# Mutating a nanobody against IQGAP1

The target was the ras GTPase-activating-like protein IQGAP1.

Target sequence: MCCLFELLGLAAVTRINAAIRMGNSEKTMAEMMNPEAQLPEVYAFAADLYQKELATLQQQSHDGNLTHLELSVAVEMFSSVALINRALDSGDVSTVWKQ

Starting nanobody, numbered sequentially rather than by an antibody scheme: QVQLQESGGGLVQAGGSLRLSCVASGRTSSISVMVWFRQAPGKERKFVAAIGRMLTWYAESVKGRFTISRDNAKNTVHLQMNSLKPEDTAVYYCHSLDSSSKEQYWGKGTQVTVSS

Backbone model:
């Protein structure tokens, strides 16, 4: 018997995959921000980036669905790049360098 | 606690190839994602390619021409750049992310110049 927590997690991943397939960046964003999805931090300013790149990954998947692990890894990567690009565009990078 | 060093840049004619390397040293055991960025003269730093444990990701402008690869035993990431164009001229920077601590590290960059 699946526990309620596992069922909620499966439902969240299913809704994200459906939103990606529909091509609606706002709906994809909303589903990814749902706490039940348990994804790395998601940034609203990058909604179009997530939709475009997740759709590409979804089309390349074996069954047309991304797993929670695949979503988590992709979101972490896309969010990191999006934050860096935004910081570079704003010129607010004076304290970020580490050696 | 991590230091990154890029190498392999240089001058090449359009259509040519270069192979960049980024070596990580220090406390590298928790590094999960390595990223290449580039900054053209007078332009903003832009994403080029990334490699994690299960994924590679490329900017559209380099897809099919650049290949990112990783040698975990040597903590090294490579960027094979083929069919180079003058618009690929930039300083190329290596970046790492520790997914657990969120610590970010940058290299000092290596210059790539593609002449027409």
């Amino acid at each position: 018997m699946c526990c309620l927590f596992e069922l909620l997690g499966l439902a969240a991943v299913t809704r994200i995959n459906a939103a990606i397939r529909m091509g609606n960046s706002e709906k994809t964003m909303a589903e990814m921000m749902n706490p039940e999805a348990q994804l790395p931090e998601v940034y609203a300013f990058a909604a179009d980036l997530y939709q475009k790149e997740l759709a590409t990954l979804q089309q390349q998947s074996h069954d047309g669905n991304l797993t929670h692990l695949e979503l988590s890894v992709a979101v972490e990567m896309f969010s990191s790049v999006a934050l860096i690009n935004r910081a570079l565009d704003s010129g607010d990078v004076s304290t970020v360098w580490k050696q | 606690q991590v230091q990154l060093q890029e190498s392999g840049g240089g001058l090449v004619q359009a259509g040519g190839s270069l192979r960049l390397s980024c070596v990580a040293s220090g406390r590298t055991s928790s590094i999960s994602v390595m990223v290449w960025f580039r900054q053209a003269p007078g332009k903003e730093r832009k994403f080029v390619a990334a490699i994690g444990r299960m994924l590679t990701w490329y900017a559209e402008s380099v897809k099919g021409r650049f290949t990112i690869s990783r040698d975990n035993a040597k903590n090294t990431v490579h960027l094979q750049m083929n069919s180079l164009k003058p618009e690929d001229t930039a300083v190329y920077y290596c970046h790492s992310l520790d997914s657990s601590s969120k610590e970010q590290y940058w290299g000092k960059g290596t210059q790539v110049t593609v002449s027409s």

All structures here were predicted, and every binding outcome was computed from them rather than measured.

## Round 1: M54→S and W57→Y

Under M54→S and W57→Y, predicted binding to the target was worse. In the binder's CDR2, M54 had rested against target L69, while W57 had nestled among target L49, E53, M77, F78 and V81 and formed a hydrogen bond with E53. The mutant could not be placed reliably, so its contacts were unknown. Both mutations reduced nonpolar surface, and either could have been responsible. The starting design remained the parent.

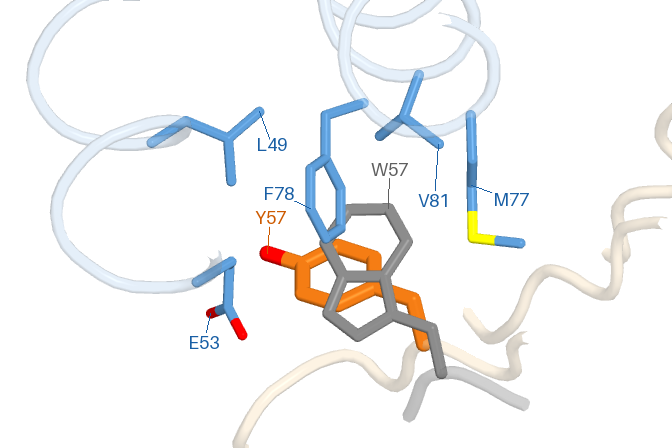
W57→Y beside target L49, E53, M77, F78 and V81, with the old side chain in gray, the new one in orange and target residues in blue. Each close-up shows one of several predicted models, with close polar atoms joined by dashes; the description keeps to bonds found in a majority of the models.

## Round 2: H95→W

Following H95→W, the binder was predicted to bind more weakly. H95, at the base of CDR3, had leaned on target I84. No dependable arrangement emerged with tryptophan, whose larger ring system may not have fitted the space. H95 was retained.

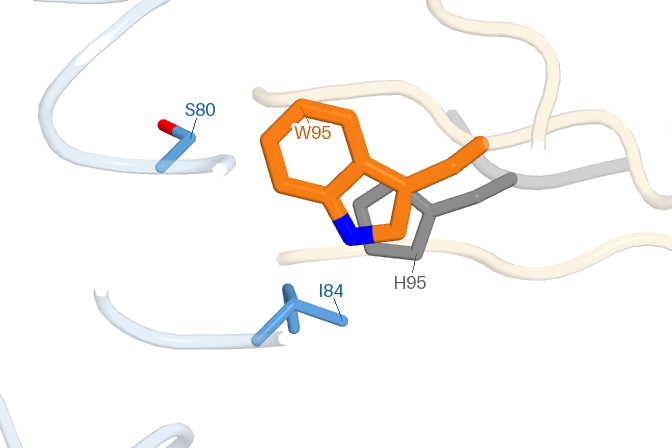
H95→W with target S80 and I84.

## Round 3: A50→K

A50→K appeared detrimental to modelled binding and was discarded. The methyl group of A50 in CDR2 had lain against target M77. Lysine left the complex unresolved, plausibly because a long, charged side chain is hard to bury against methionine.

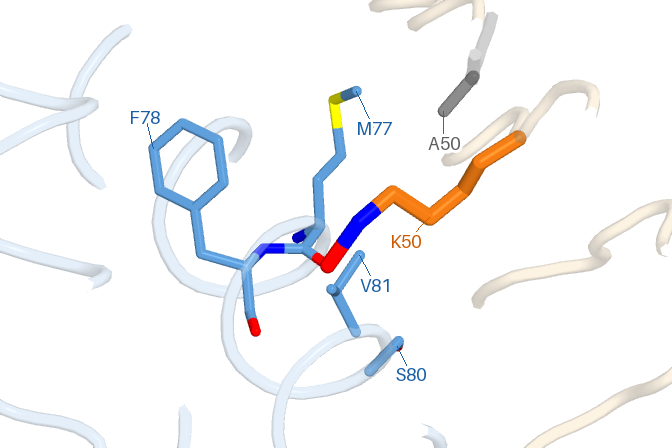
A50→K near target M77, F78, S80 and V81.

## Round 4: L97→Y and S99→G

The mutant carrying L97→Y and S99→G looked like a step backward in the prediction. These CDR3 residues had only grazed the target, L97 at target S80 and S99 at target E76, and their replacements could not be located with confidence. Such light contacts did not explain the loss. Neither mutation was kept.

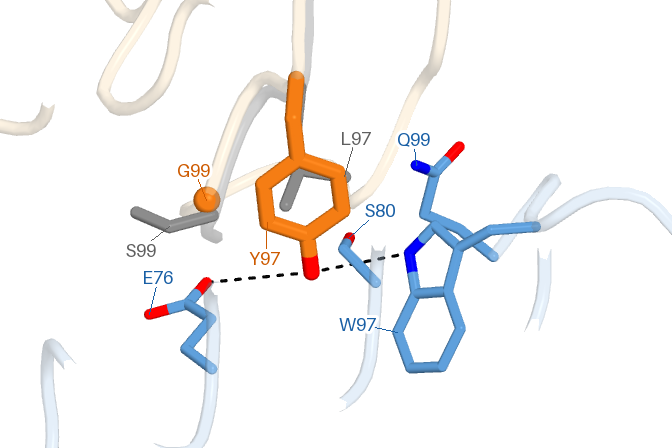
L97→Y and S99→G with target E76, S80, W97 and Q99.

## Round 5: W57→Y and Q104→E

According to the model, W57→Y with Q104→E weakened the interface. Binder W57 had covered the largely hydrophobic patch around target M77 and F78, whereas Q104 in CDR3 had merely brushed target I84. With no trustworthy mutant structure, the smaller ring seemed the likelier cause, although a new negative charge near isoleucine could also have contributed. The parent stayed as it was.

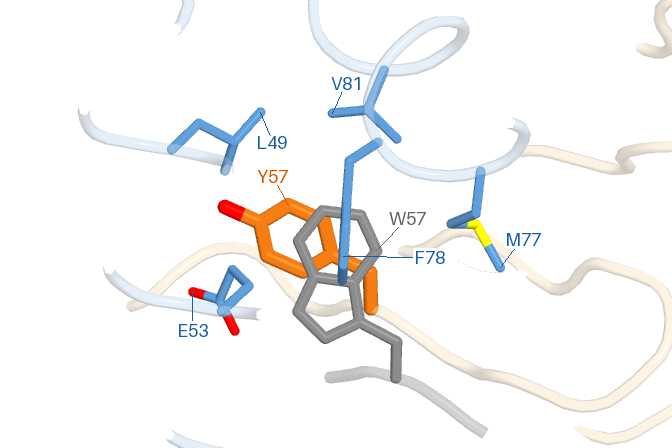
W57→Y among target L49, E53, M77, F78 and V81.

## Round 6: W57→E

Following W57→E, the binder was expected to hold the target less tightly, and the mutation was dropped. Tryptophan had offered both a broad nonpolar face and a hydrogen-bond donor for target E53. Negatively charged glutamate offered neither and may have repelled E53, though its position was uncertain.

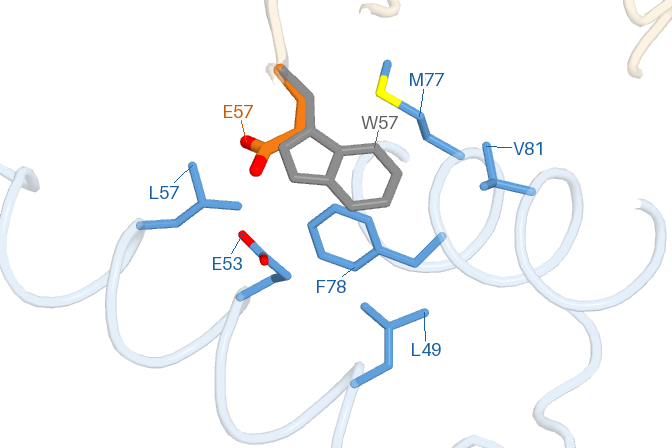
W57→E, overlaid on the parent's pose, with target L49, E53, L57, M77, F78 and V81.

## Round 7: W57→Y

Under W57→Y alone, computed binding was worse, and no clear binding mode emerged. This mutation was therefore enough to cause a loss without its partners from rounds 1 and 5. Tyrosine is aromatic and can donate a hydrogen bond, but it probably could not cover the patch and meet target E53 as the indole had. W57 stayed.

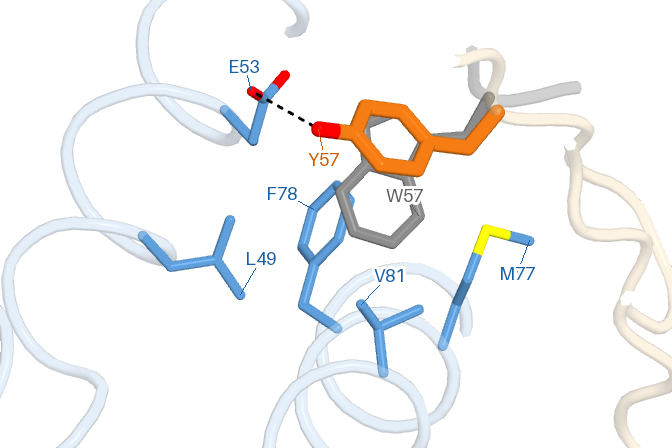
W57→Y shown against target L49, E53, M77, F78 and V81.

## Round 8: H95→Y and S99→R

Following H95→Y and S99→R, the binder bound more weakly in the model. Binder H95 had contacted target I84, and binder S99 had just reached target E76. Arginine could in principle pair with that glutamate, but the complex was too uncertain to show it. A larger ring at 95 may have crowded the interface, as suspected in round 2, though the two effects could not be separated. Both mutations were set aside.

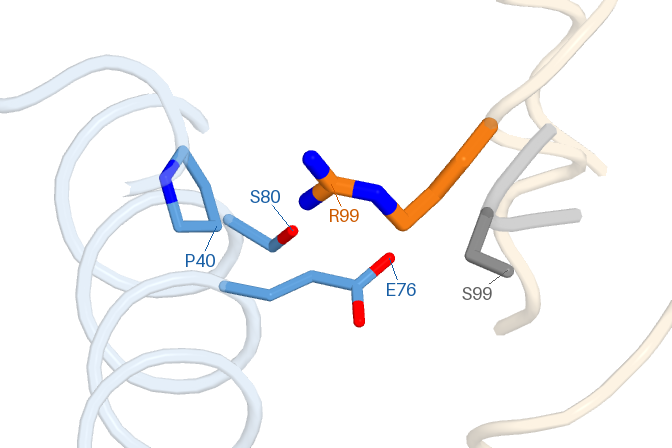
S99→R, overlaid on the parent's pose, with target P40, E76 and S80.

## Round 9: W57→G

W57→G appeared harmful to predicted binding. Glycine removed the whole side chain that had spanned target L49, M77, F78 and V81 and bonded to target E53, which likely explained why the binder found no settled position. The starting design was still the parent.

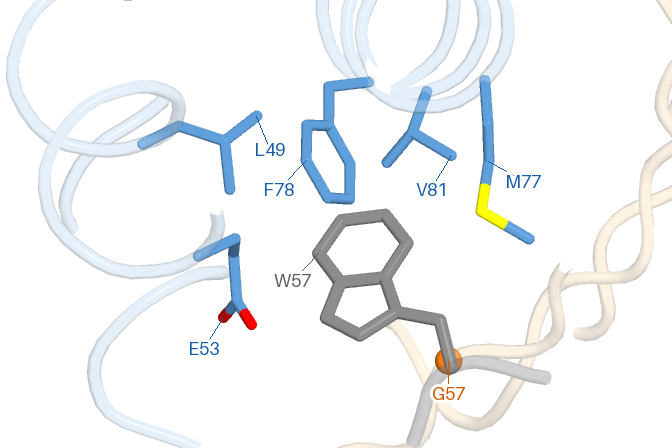
W57→G with target L49, E53, M77, F78 and V81.

## Round 10: S32→R and Q104→H

The mutant carrying S32→R and Q104→H looked like an improvement in the prediction. In CDR1, S32 had scarcely reached target E76, whereas the longer, positive R32 lay against it and formed a salt bridge. Neighbouring binder V33 also gained contact with E76. In CDR3, Q104 had only skimmed target I84, but the H104 ring settled against target I84 and V96.

Charge pairing, added packing or both could have produced the gain. The double mutant became the parent.

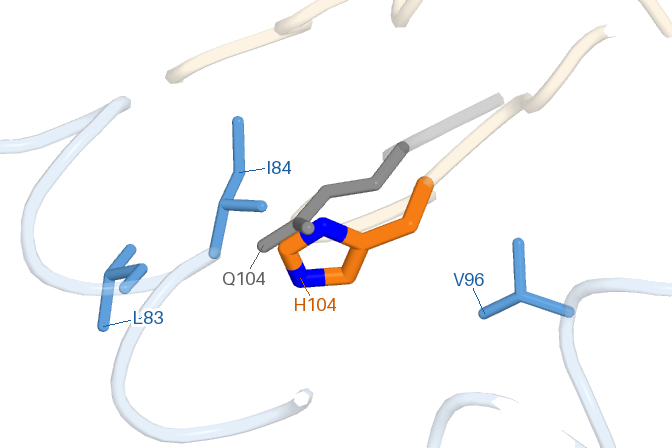
Q104→H beside target L83, I84 and V96, with the previous binder overlaid on the new pose.

## Round 11: A50→L

The model indicated that A50→L weakened the interface, so A50 was kept. Leucine should have suited target M77, alanine's partner, chemically, yet it gave no convincing complex. Since lysine had also lost here, limited room was a better explanation than charge alone.

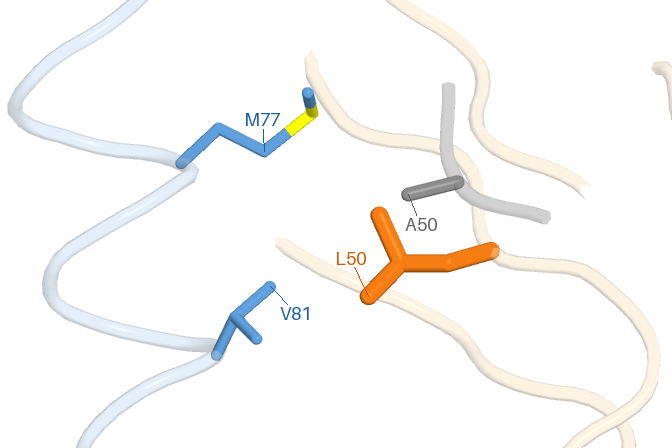
A50→L next to target M77 and V81.

## Round 12: L97→R

Following L97→R, the binder was expected to bind more tightly. In the parent, L97 of CDR3 had pressed against target S80, while R97 lay against target L83. Arginine's long hydrocarbon stem can meet a nonpolar residue while its charged tip remains in polar surroundings.

Elsewhere, binder V33 gained contact with target S80, binder R53 met target V73, and binder K102 formed a salt bridge with target E41. The benefit may thus have come partly from a wider adjustment of the interface. R97 joined R32 and H104 in the parent.

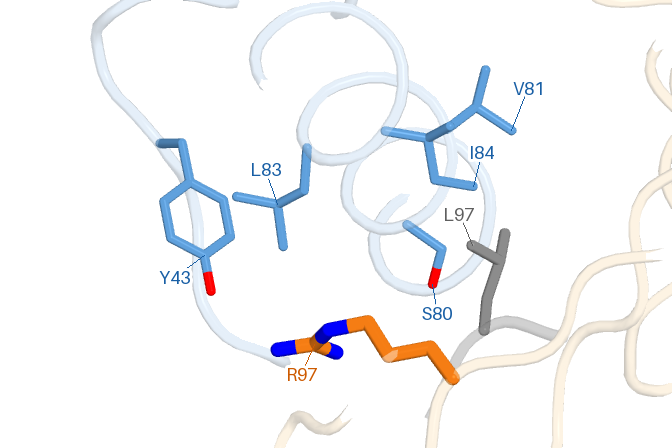
L97→R with target Y43, S80, V81, L83 and I84.

## Round 13: W57→P

Under W57→P, predicted binding was far worse. Binder W57 had still occupied its hydrophobic patch and bonded to target E53, and the proline mutant had no reliable placement. Proline lacked the indole and may also have distorted the CDR2 backbone. It was not carried forward.

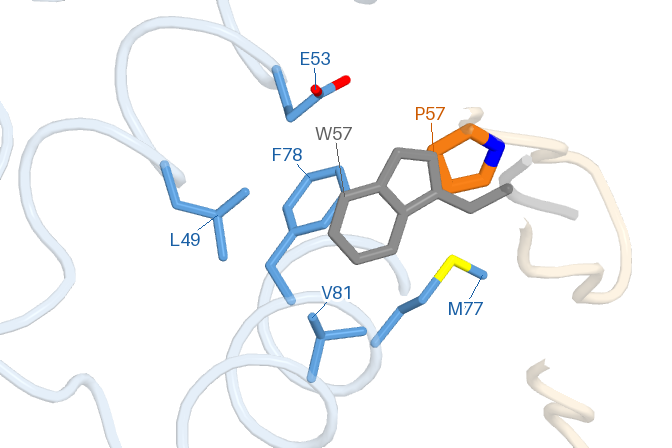
W57→P near target L49, E53, M77, F78 and V81.

## Round 14: L55→S

Following L55→S, the binder was computed to bind much more weakly. L55 in CDR2 had been tucked among target L57, V73, A74 and M77, all nonpolar. Serine's contacts could not be established, but it was probably too short and polar for that site. The parent kept L55.

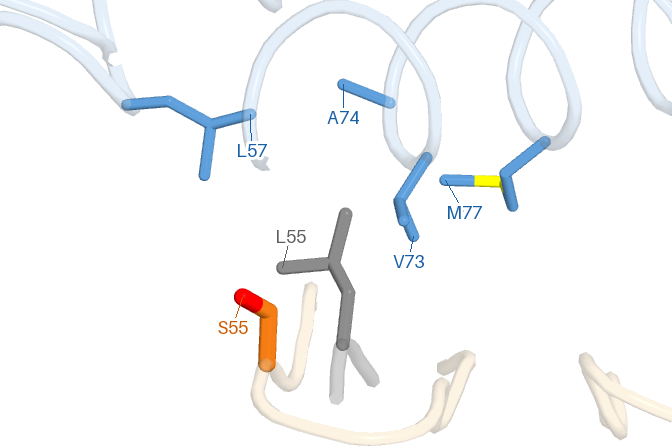
L55→S among target L57, V73, A74 and M77.

## Round 15: R53→G

R53→G appeared highly beneficial to modelled binding. R53 in CDR2 had leaned on target V73 and formed a salt bridge with target E76, whereas G53 only brushed V73. Meanwhile, binder R32 gained a hydrogen bond to target S72, binder F37 met target V81 and binder R97 met target S80, although binder V33 lost its contact with S80.

The local contacts alone did not explain so large a gain. Removing a bulky side chain, or freeing the loop backbone, may have let the rest of the binder seat better. A residue that makes a salt bridge can evidently still be worth replacing. G53 entered the parent.

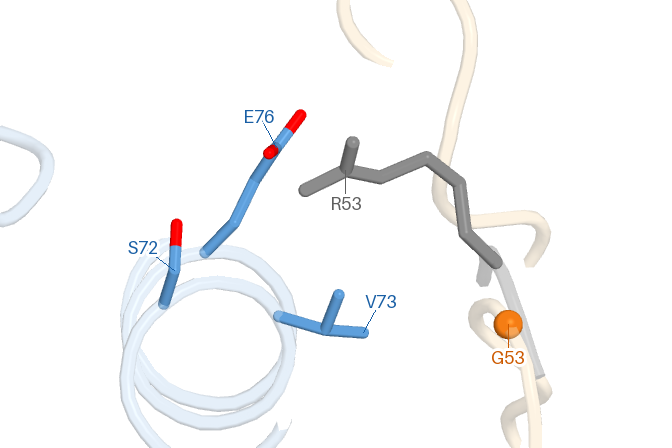
R53→G with target S72, V73 and E76.

## Round 16: G52→Y

The G52→Y mutant looked like a large step backward in the prediction. G52 in CDR2 had made glancing contact with target V73 and M77, and tyrosine yielded no well-defined complex. Glycine may have allowed a close approach or a backbone shape that a bulky ring prevented. G52 was retained.

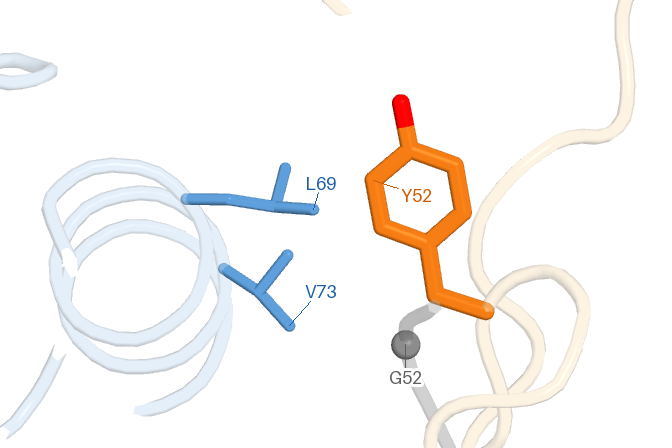
G52→Y near target L69 and V73.

## Round 17: L55→G

In the model, L55→G greatly weakened the interface. Glycine had no side chain to fill leucine's place among target L57, V73, A74 and M77, and the binder's position became uncertain. Together with the serine result, this suggested a need for hydrophobic bulk at 55. The parent was unchanged.

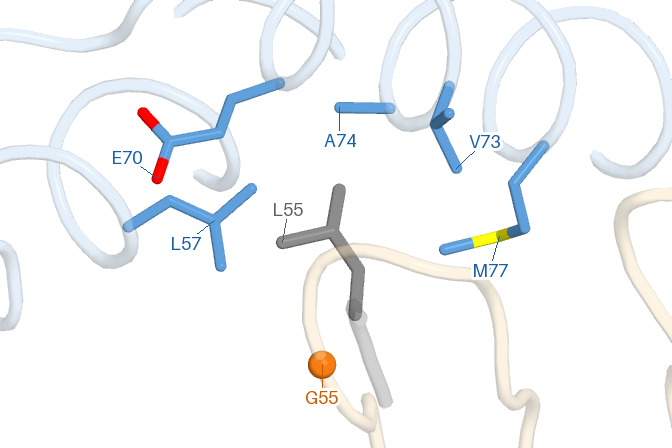
L55→G with target L57, E70, V73, A74 and M77.

## The final design

The best design carried S32→R, R53→G, L97→R and Q104→H. Its predicted binding was far better than that of the starting design, and its interface was modelled with confidence.

Final sequence: QVQLQESGGGLVQAGGSLRLSCVASGRTSSIRVMVWFRQAPGKERKFVAAIGGMLTWYAESVKGRFTISRDNAKNTVHLQMNSLKPEDTAVYYCHSRDSSSKEHYWGKGTQVTVSS

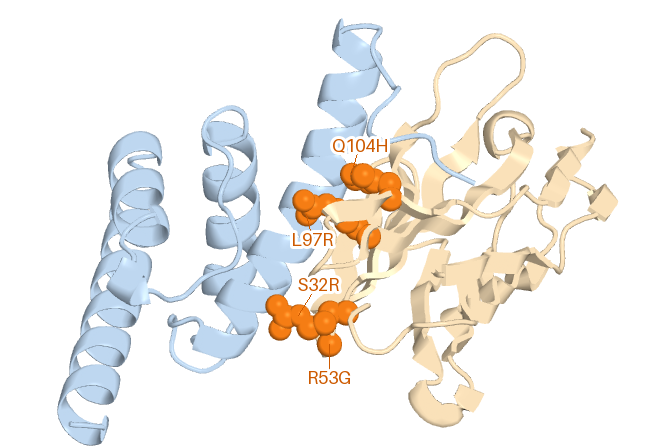
The final complex, with the target in pale blue, the binder in pale orange and the side chains that differ from the start as orange spheres.

## What the predictions favored

The predictions favored a hydrophobic core supplied by CDR2 against the target's helices. Binder position 57 preferred tryptophan, covering target L49, M77, F78 and V81 and bonding to target E53, and even tyrosine fell short. Position 55 preferred nonpolar leucine, against target L57, V73, A74 and M77. Binder framework residues F37, F47 and W106 extended the packing across target V81, I84 and W97, although they were never varied.

Around that core, the favored design used long, positive side chains. Binder R32 paired with target E76, and the unchanged binder K102 with target E41, while binder R97 lay along target S80 and L83 and hydrogen-bonded to target Y43. The ring of binder H104 ended up against target L83 and V96, but its contribution was never separated from that of R32.

Small residues were favored at binder positions 50, 52 and 53, with alanine at the first and glycine at the others. Histidine at 95, against target I84, was preferred to the larger tryptophan. The changes to avoid, by these predictions, were adding bulk at those positions, shrinking binder L55 and replacing binder W57.